Reshaping a nanobody against a Paenibacillus endospore appendage protein

The surface this nanobody covers is a stretch of beta strands and neighbouring loops on an endospore appendages core domain-containing protein from Paenibacillus. Valine, proline and glycine offer places to pack, with charged side chains close by.

The target sequence: MLASGRIFQRCGEAARIYYEAPDAPASAIVRIDNDTRCTMVVRIEQQRGRELGGTVEQGQQVSFAAPSLIRVKIECPGSSGICKGFYRIQLLR

The starting nanobody, numbered sequentially along its chain: QVQLQESGGGLVQAGGSLRLSCAASGNISSLLYVGWYRQAPGKEREFVAAIFDTGKINYADSVKGRFTISRDNAKNTVYLQMNSLKPEDTAVYYCASDAGDYWGQGTQVTVSS

A model of the two together, with the target as the first chain:
Amino acid sequence: MLASGRIFQRCGEAARIYYEAPDAPASAIVRIDNDTRCTMVVRIEQQRGRELGGTVEQGQQVSFAAPSLIRVKIECPGSSGICKGFYRIQLLR
Amino acid sequence: QVQLQESGGGLVQAGGSLRLSCAASGNISSLLYVGWYRQAPGKEREFVAAIFDTGKINYADSVKGRFTISRDNAKNTVYLQMNSLKPEDTAVYYCASDAGDYWGQGTQVTVSS
């Protein structure tokens, strides 16, 4: 099963939730595409294990393997502009 | 769980300097970034500076050349050295990171002419 959508927020805003598991956490591959100049800071909350995360620079696509995905949050520390891109969450069984 | 605490604000005359500290209660090297935002009365909160775990540093244009952000992992602290302060820099300064969605009390910086 695939969940996907646009990333769209102002640079400098507080982190925004783009995915939240509806019931139980799922094993998933999370891919983040950054189409903007602001660095994206991605946080992958898990029920079991440590939080995953990383930075996604302009033009990069980064994937995260999350065995027990609960939530995907993104913020874009920066002074101006629009932070935009795309997220894809491939749920595994 | 990493908690952040701001300090170092105060009253200073224009042209003066101040150094803000953002002390972490846990391992600061586990954070993807630590940054500073500020909010003046009646204005929107604005980005000031950030230092990322990669060592990359971003500054707002309004402070570039006057402010310097740095990180001391041994002390679990990020510093904001503010030089050539202007009355326009008067604001409450907030330390932020990827560790939470909450902004603390902040530290007041007041620059008199």

Every structure and binding change described here is computed, not measured in an experiment.

At the start, the binder's CDR1 loop rests Leu32 on target Val41, Gly53 and Gly54, while Tyr33 packs against target Val41, Glu75 and Pro77 and hydrogen-bonds to that glutamate. In CDR2, Phe52 meets target Thr39 and Pro77, and Lys56 forms a salt bridge with target Glu57. In CDR3, Asp98 contacts target Arg43, and Asp101 pairs with target Lys73. Each candidate is built on the running best, and its mutations are kept only if it improves on that design.

The first candidate carries Y33H and S97Y. Where these mutations are made, predicted affinity slips. Histidine shortens the ring that reached target Glu75, and tyrosine adds bulk where CDR3's Ser97 only brushed that residue. The binder cannot be placed confidently, and either change could be responsible.

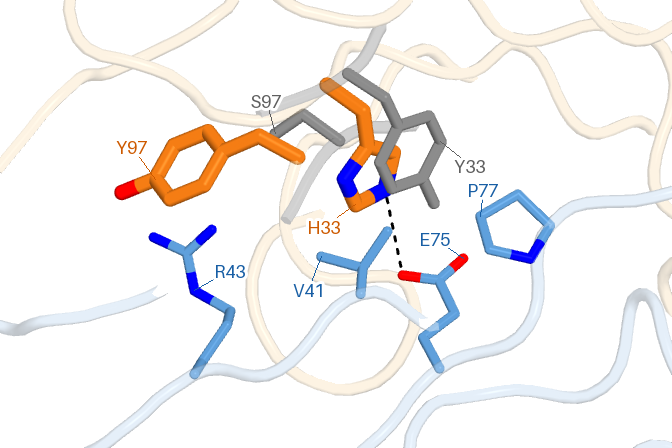
Y33H and S97Y, with old side chains gray, new ones orange, and target Val41, Arg43, Glu75 and Pro77 blue. These views use one predicted model apiece and draw its polar contacts as dashes; the discussion ignores those that don't recur across predictions.

D53N with S97Q, compared with the running best, is predicted to enhance affinity. In CDR2, Asn53 grazes target Thr55, where aspartate had no stable contact. Binder Gln97 gains a backbone hydrogen bond to target Arg43 as binder Asp98 loses its own. Binder Leu32 now also reaches that arginine, and the backbone of binder Ala99 bonds to target Glu75, suggesting that the loops settle more snugly. Both mutations carry forward.

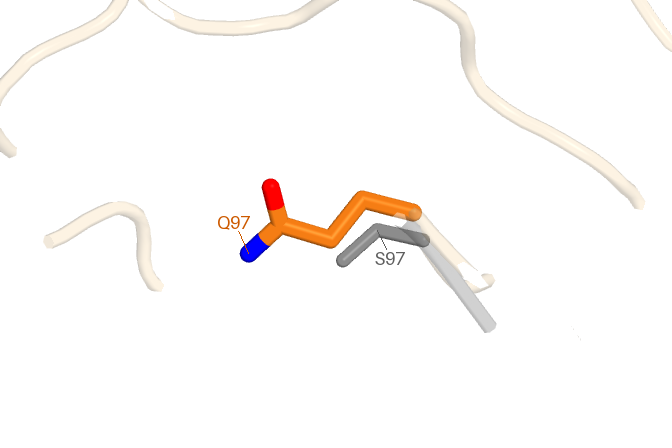
A close view of S97Q in the binder.

L32P and F52V in the binder are expected to lower affinity sharply. Both original side chains lie against target Val41. No reliable pose emerges, but the shorter replacements probably leave that patch poorly covered, and proline may distort CDR1.

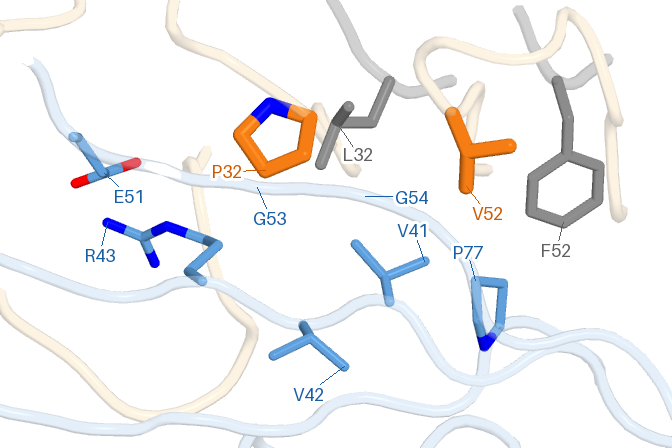
L32P and F52V near target Val41, Gly53, Gly54 and Pro77.

The predicted effect of F52L with K56D is that binding gets much weaker. Binder Lys56 had hydrogen-bonded to target Thr39 and paired with target Glu57, which aspartate could repel. Leucine also gives up the ring against target Pro77. These are inferences, since the candidate's placement is uncertain.

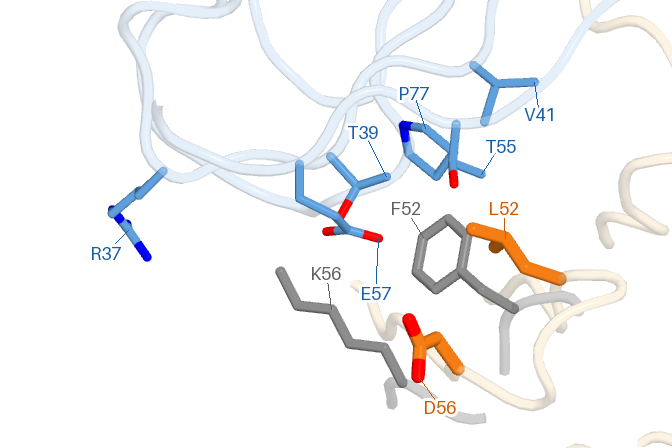
F52L and K56D near target Thr39, Glu57 and Pro77.

Where L32F and Y33R are made, modelled affinity drops steeply, and no convincing pose remains. Arginine may be a poor substitute for a ring lying on target Val41 and Pro77, even with an acidic neighbour. The stiffer phenylalanine could also contribute.

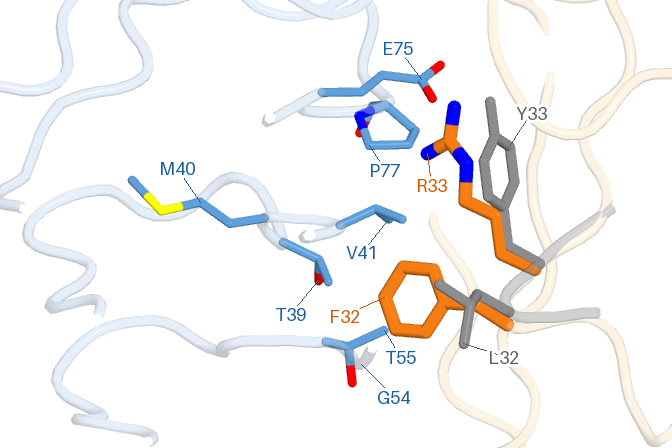
L32F and Y33R overlaid on the earlier pose, with target Val41, Glu75 and Pro77.

D98P with G100N is predicted to reduce affinity greatly against the running best. Binder Asp98 only skimmed target Arg43 and Glu75, and binder Gly100 target Ala14, so lost contacts explain little. The new arrangement is unresolved, but adding proline and removing glycine may restrict CDR3's shape.

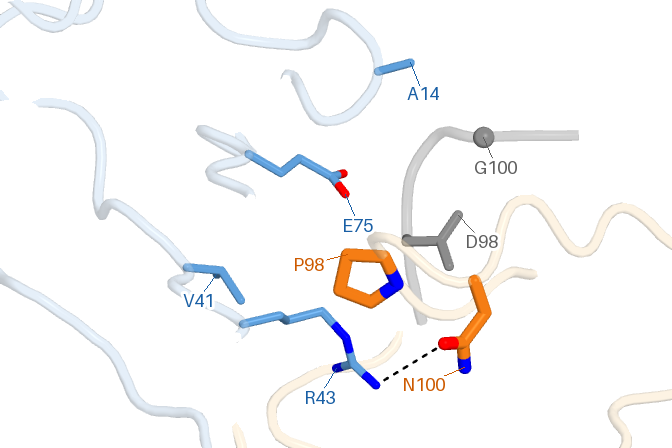
D98P and G100N near target Ala14, Arg43 and Glu75.

T54L and G100L are expected to lower affinity. Binder Leu100 packs against target Ala14 and Ala15, and framework Tyr37 gains a hydrogen bond to target Glu75. Binder Leu54, however, loses threonine's light touch on target Thr55 and Glu57. The contacts alone do not explain the decline.

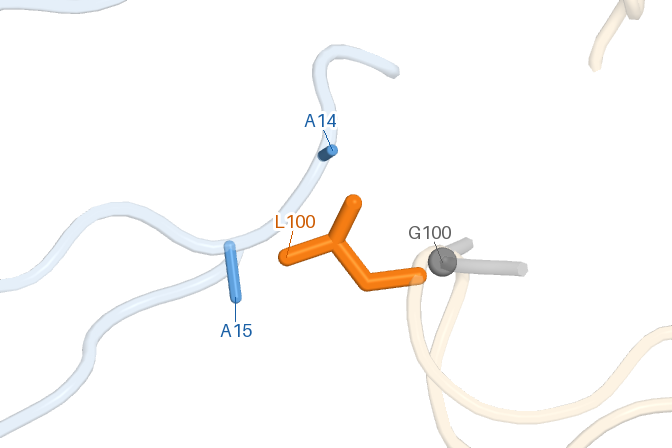
G100L beside target Ala14 and Ala15.

The effect of F52W and N53D is predicted to be far weaker binding, with no dependable pose. The starting binder accommodated Asp53, so suspicion falls on tryptophan, perhaps too large for phenylalanine's place among target Thr39, Val41 and Pro77.

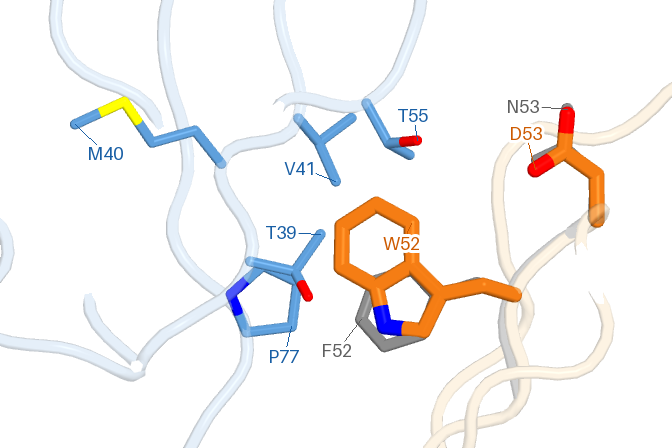
F52W and N53D overlaid on the earlier pose, with target Thr39, Val41, Thr55 and Pro77.

Where L32Y and A99G are made, computed affinity slips. Binder Tyr32 keeps leucine's partners and adds a hydrogen bond to the backbone of target Gly53, while binder Gly99 keeps its backbone bond to target Glu75. Nothing in these contacts accounts for the loss, though glycine might loosen the loop.

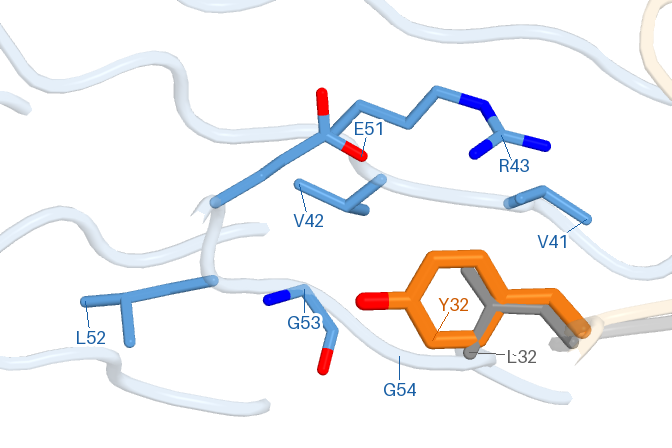
L32Y near target Val41, Arg43, Gly53 and Gly54.

L32D with G100W, compared with the running best, is predicted to reduce affinity severely. Aspartate puts a charge where leucine covered target Val41, and tryptophan may crowd CDR3 near target Ala14. There is no trustworthy pose to distinguish these possibilities.

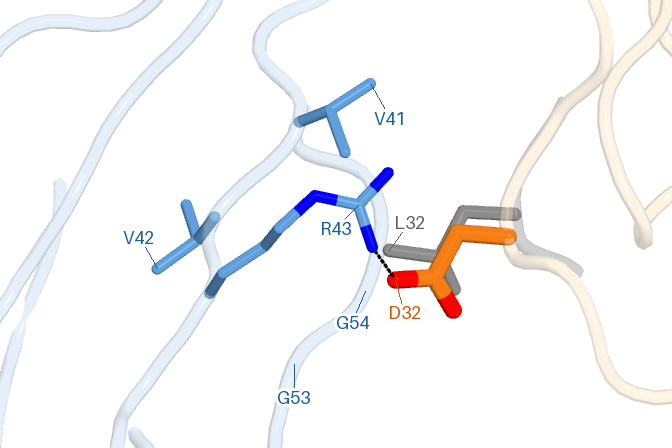
L32D near target Val41, Arg43, Gly53 and Gly54.

L32W and D98E in the binder are expected to raise affinity. Tryptophan extends leucine's packing to target Leu52. Binder Glu98, a carbon longer than aspartate, turns glancing contact into salt bridges with target Arg43 and Lys73 and packs against target Ala15. That alanine also gains a backbone-to-backbone hydrogen bond with binder Ala99. The acid's extra reach plausibly helps, although the mutations arrive together. Both are kept.

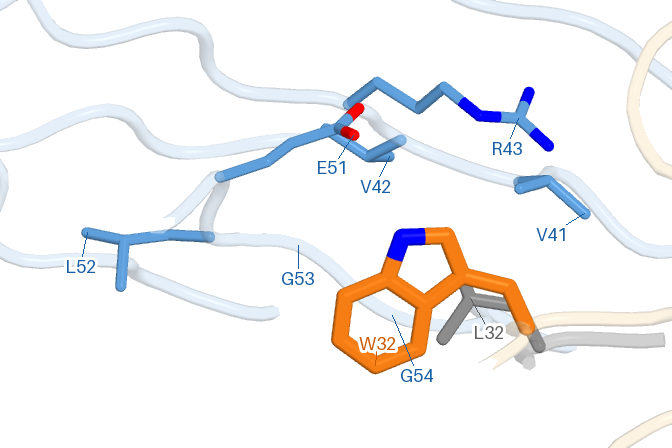
L32W near target Val41, Arg43, Leu52 and Gly53.

The effect of E98N and A99T is predicted to be much weaker binding. Neutral Asn98 in the binder loses the salt bridges to target Arg43 and Lys73 and merely grazes target Glu75. Binder Thr99 bonds to the backbone of target Glu13 but gives up the bonds to target Ala15 and Glu75, apparently a poor trade.

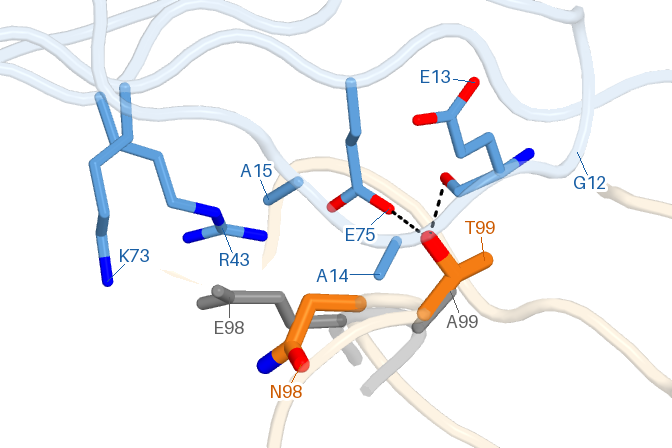
E98N and A99T near target Glu13, Ala15, Arg43, Lys73 and Glu75.

Where Y33I and F52Y are made, predicted affinity plunges and the pose becomes uncertain. Isoleucine cannot supply tyrosine's hydrogen bond to target Glu75, and the added hydroxyl at binder position 52 may fit badly near target Thr39 and Val41.

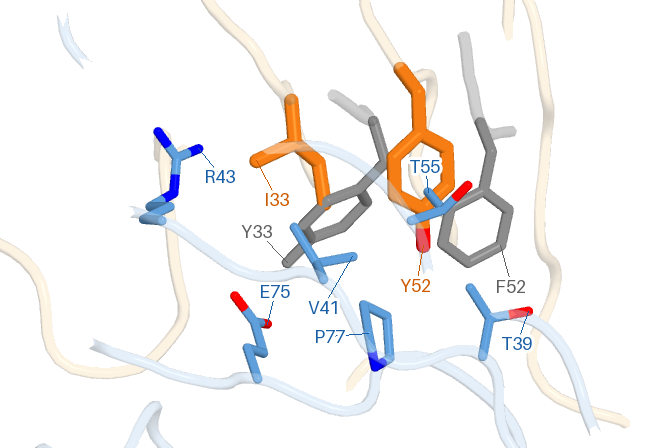
Y33I and F52Y near target Thr39, Val41, Glu75 and Pro77.

F52Y with T54I, compared with the running best, is predicted to reduce affinity greatly, again without a clear pose. Binder Thr54 only brushed target Thr55 and Glu57, so the recurring F52Y is the likelier cause, though it is not tested alone.

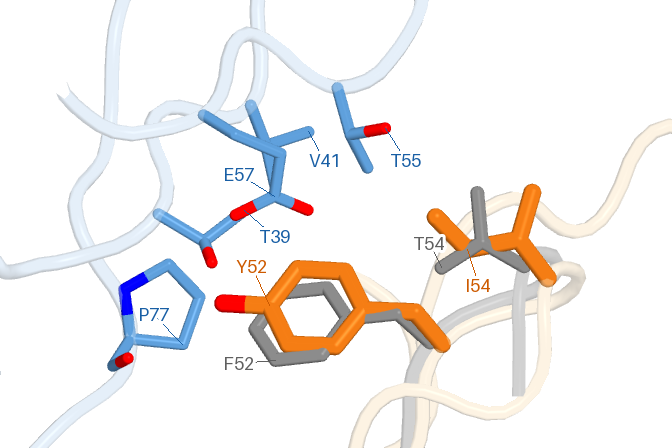
F52Y and T54I overlaid on the earlier pose, with target Thr39, Thr55, Glu57 and Pro77.

W32L and D101S are expected to raise affinity. The restored leucine gives up target Leu52 but keeps the other packing. Binder Asp101 has by now no steady partner, and serine finds none either, so the contacts leave the gain unexplained. Both mutations carry forward.

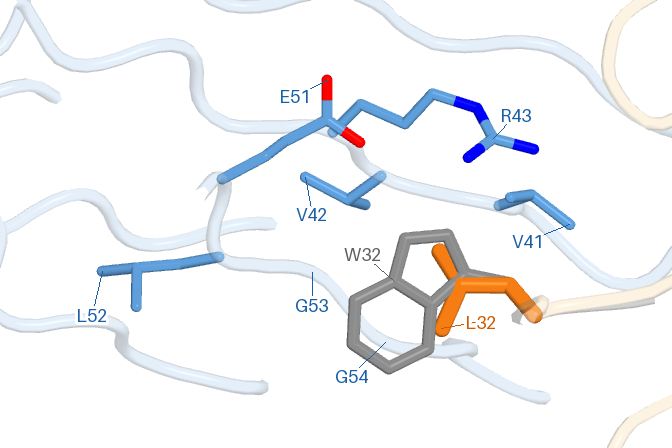
W32L near target Val41, Arg43, Leu52 and Gly53.

The modelled effect of T54L and E98K is that binding gets weaker. Binder Lys98 still lies against target Arg43, but the salt bridges vanish and its positive charge sits near target Lys73, probably repelling it. Binder Leu54 loses a faint contact with target Thr55.

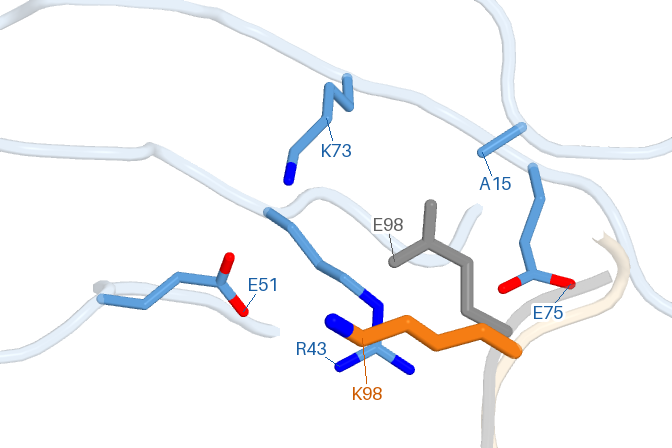
E98K near target Ala15, Arg43 and Lys73.

Where Y33K and A99Y are made, modelled affinity falls a long way. Lysine removes the ring from target Val41 and Pro77, and tyrosine may crowd the backbone bonds to target Ala15 and Glu75. Without a reliable pose, both explanations are tentative.

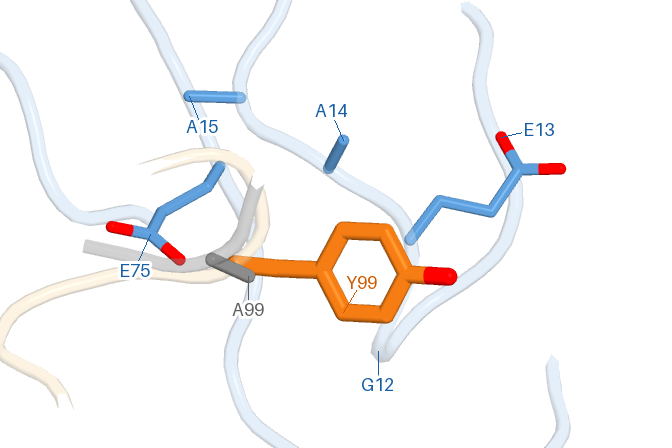
A99Y overlaid on the earlier pose, with target Glu13, Ala14, Ala15 and Glu75.

The best design overall is the candidate made by W32L and D101S. It differs from the start by D53N, S97Q, D98E and D101S, has a confidently modelled interface, and is predicted to bind far better.

Its sequence: QVQLQESGGGLVQAGGSLRLSCAASGNISSLLYVGWYRQAPGKEREFVAAIFNTGKINYADSVKGRFTISRDNAKNTVYLQMNSLKPEDTAVYYCAQEAGSYWGQGTQVTVSS

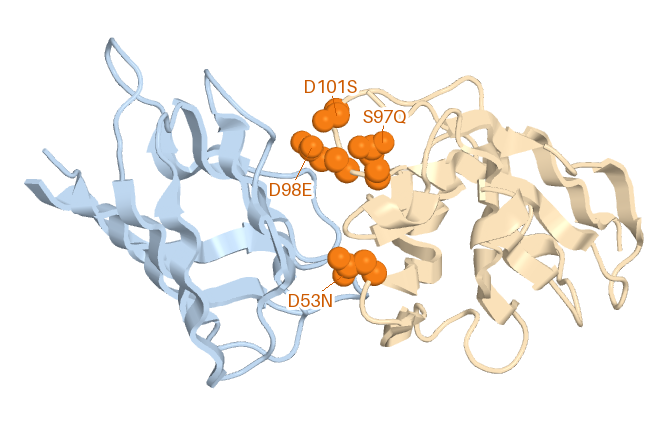
The final complex, with the target pale blue, the binder pale orange and side chains that differ from the start as orange spheres.

The predictions favor a binder that covers target Val41 and Pro77 with its own Leu32, Tyr33 and Phe52, the tyrosine also bonding to target Glu75. Tryptophan is accommodated at position 32 but is not needed. Alongside, binder Phe47 packs against the target loop from Pro77 to Ser79, and binder Asn58 bonds to that loop's backbone. The predictions also favor matched charges, with binder Lys56 facing target Glu57 and binder Glu98 reaching target Arg43 and Lys73. In CDR3, Gln97 and a small Ala99 supply backbone hydrogen bonds beside a flexible Gly100. With the caution that the mutations come in pairs, the changes to avoid are replacing binder Tyr33 or Phe52, putting proline or aspartate at 32, reversing the charge at 56 or 98, and adding bulk at 99 or 100.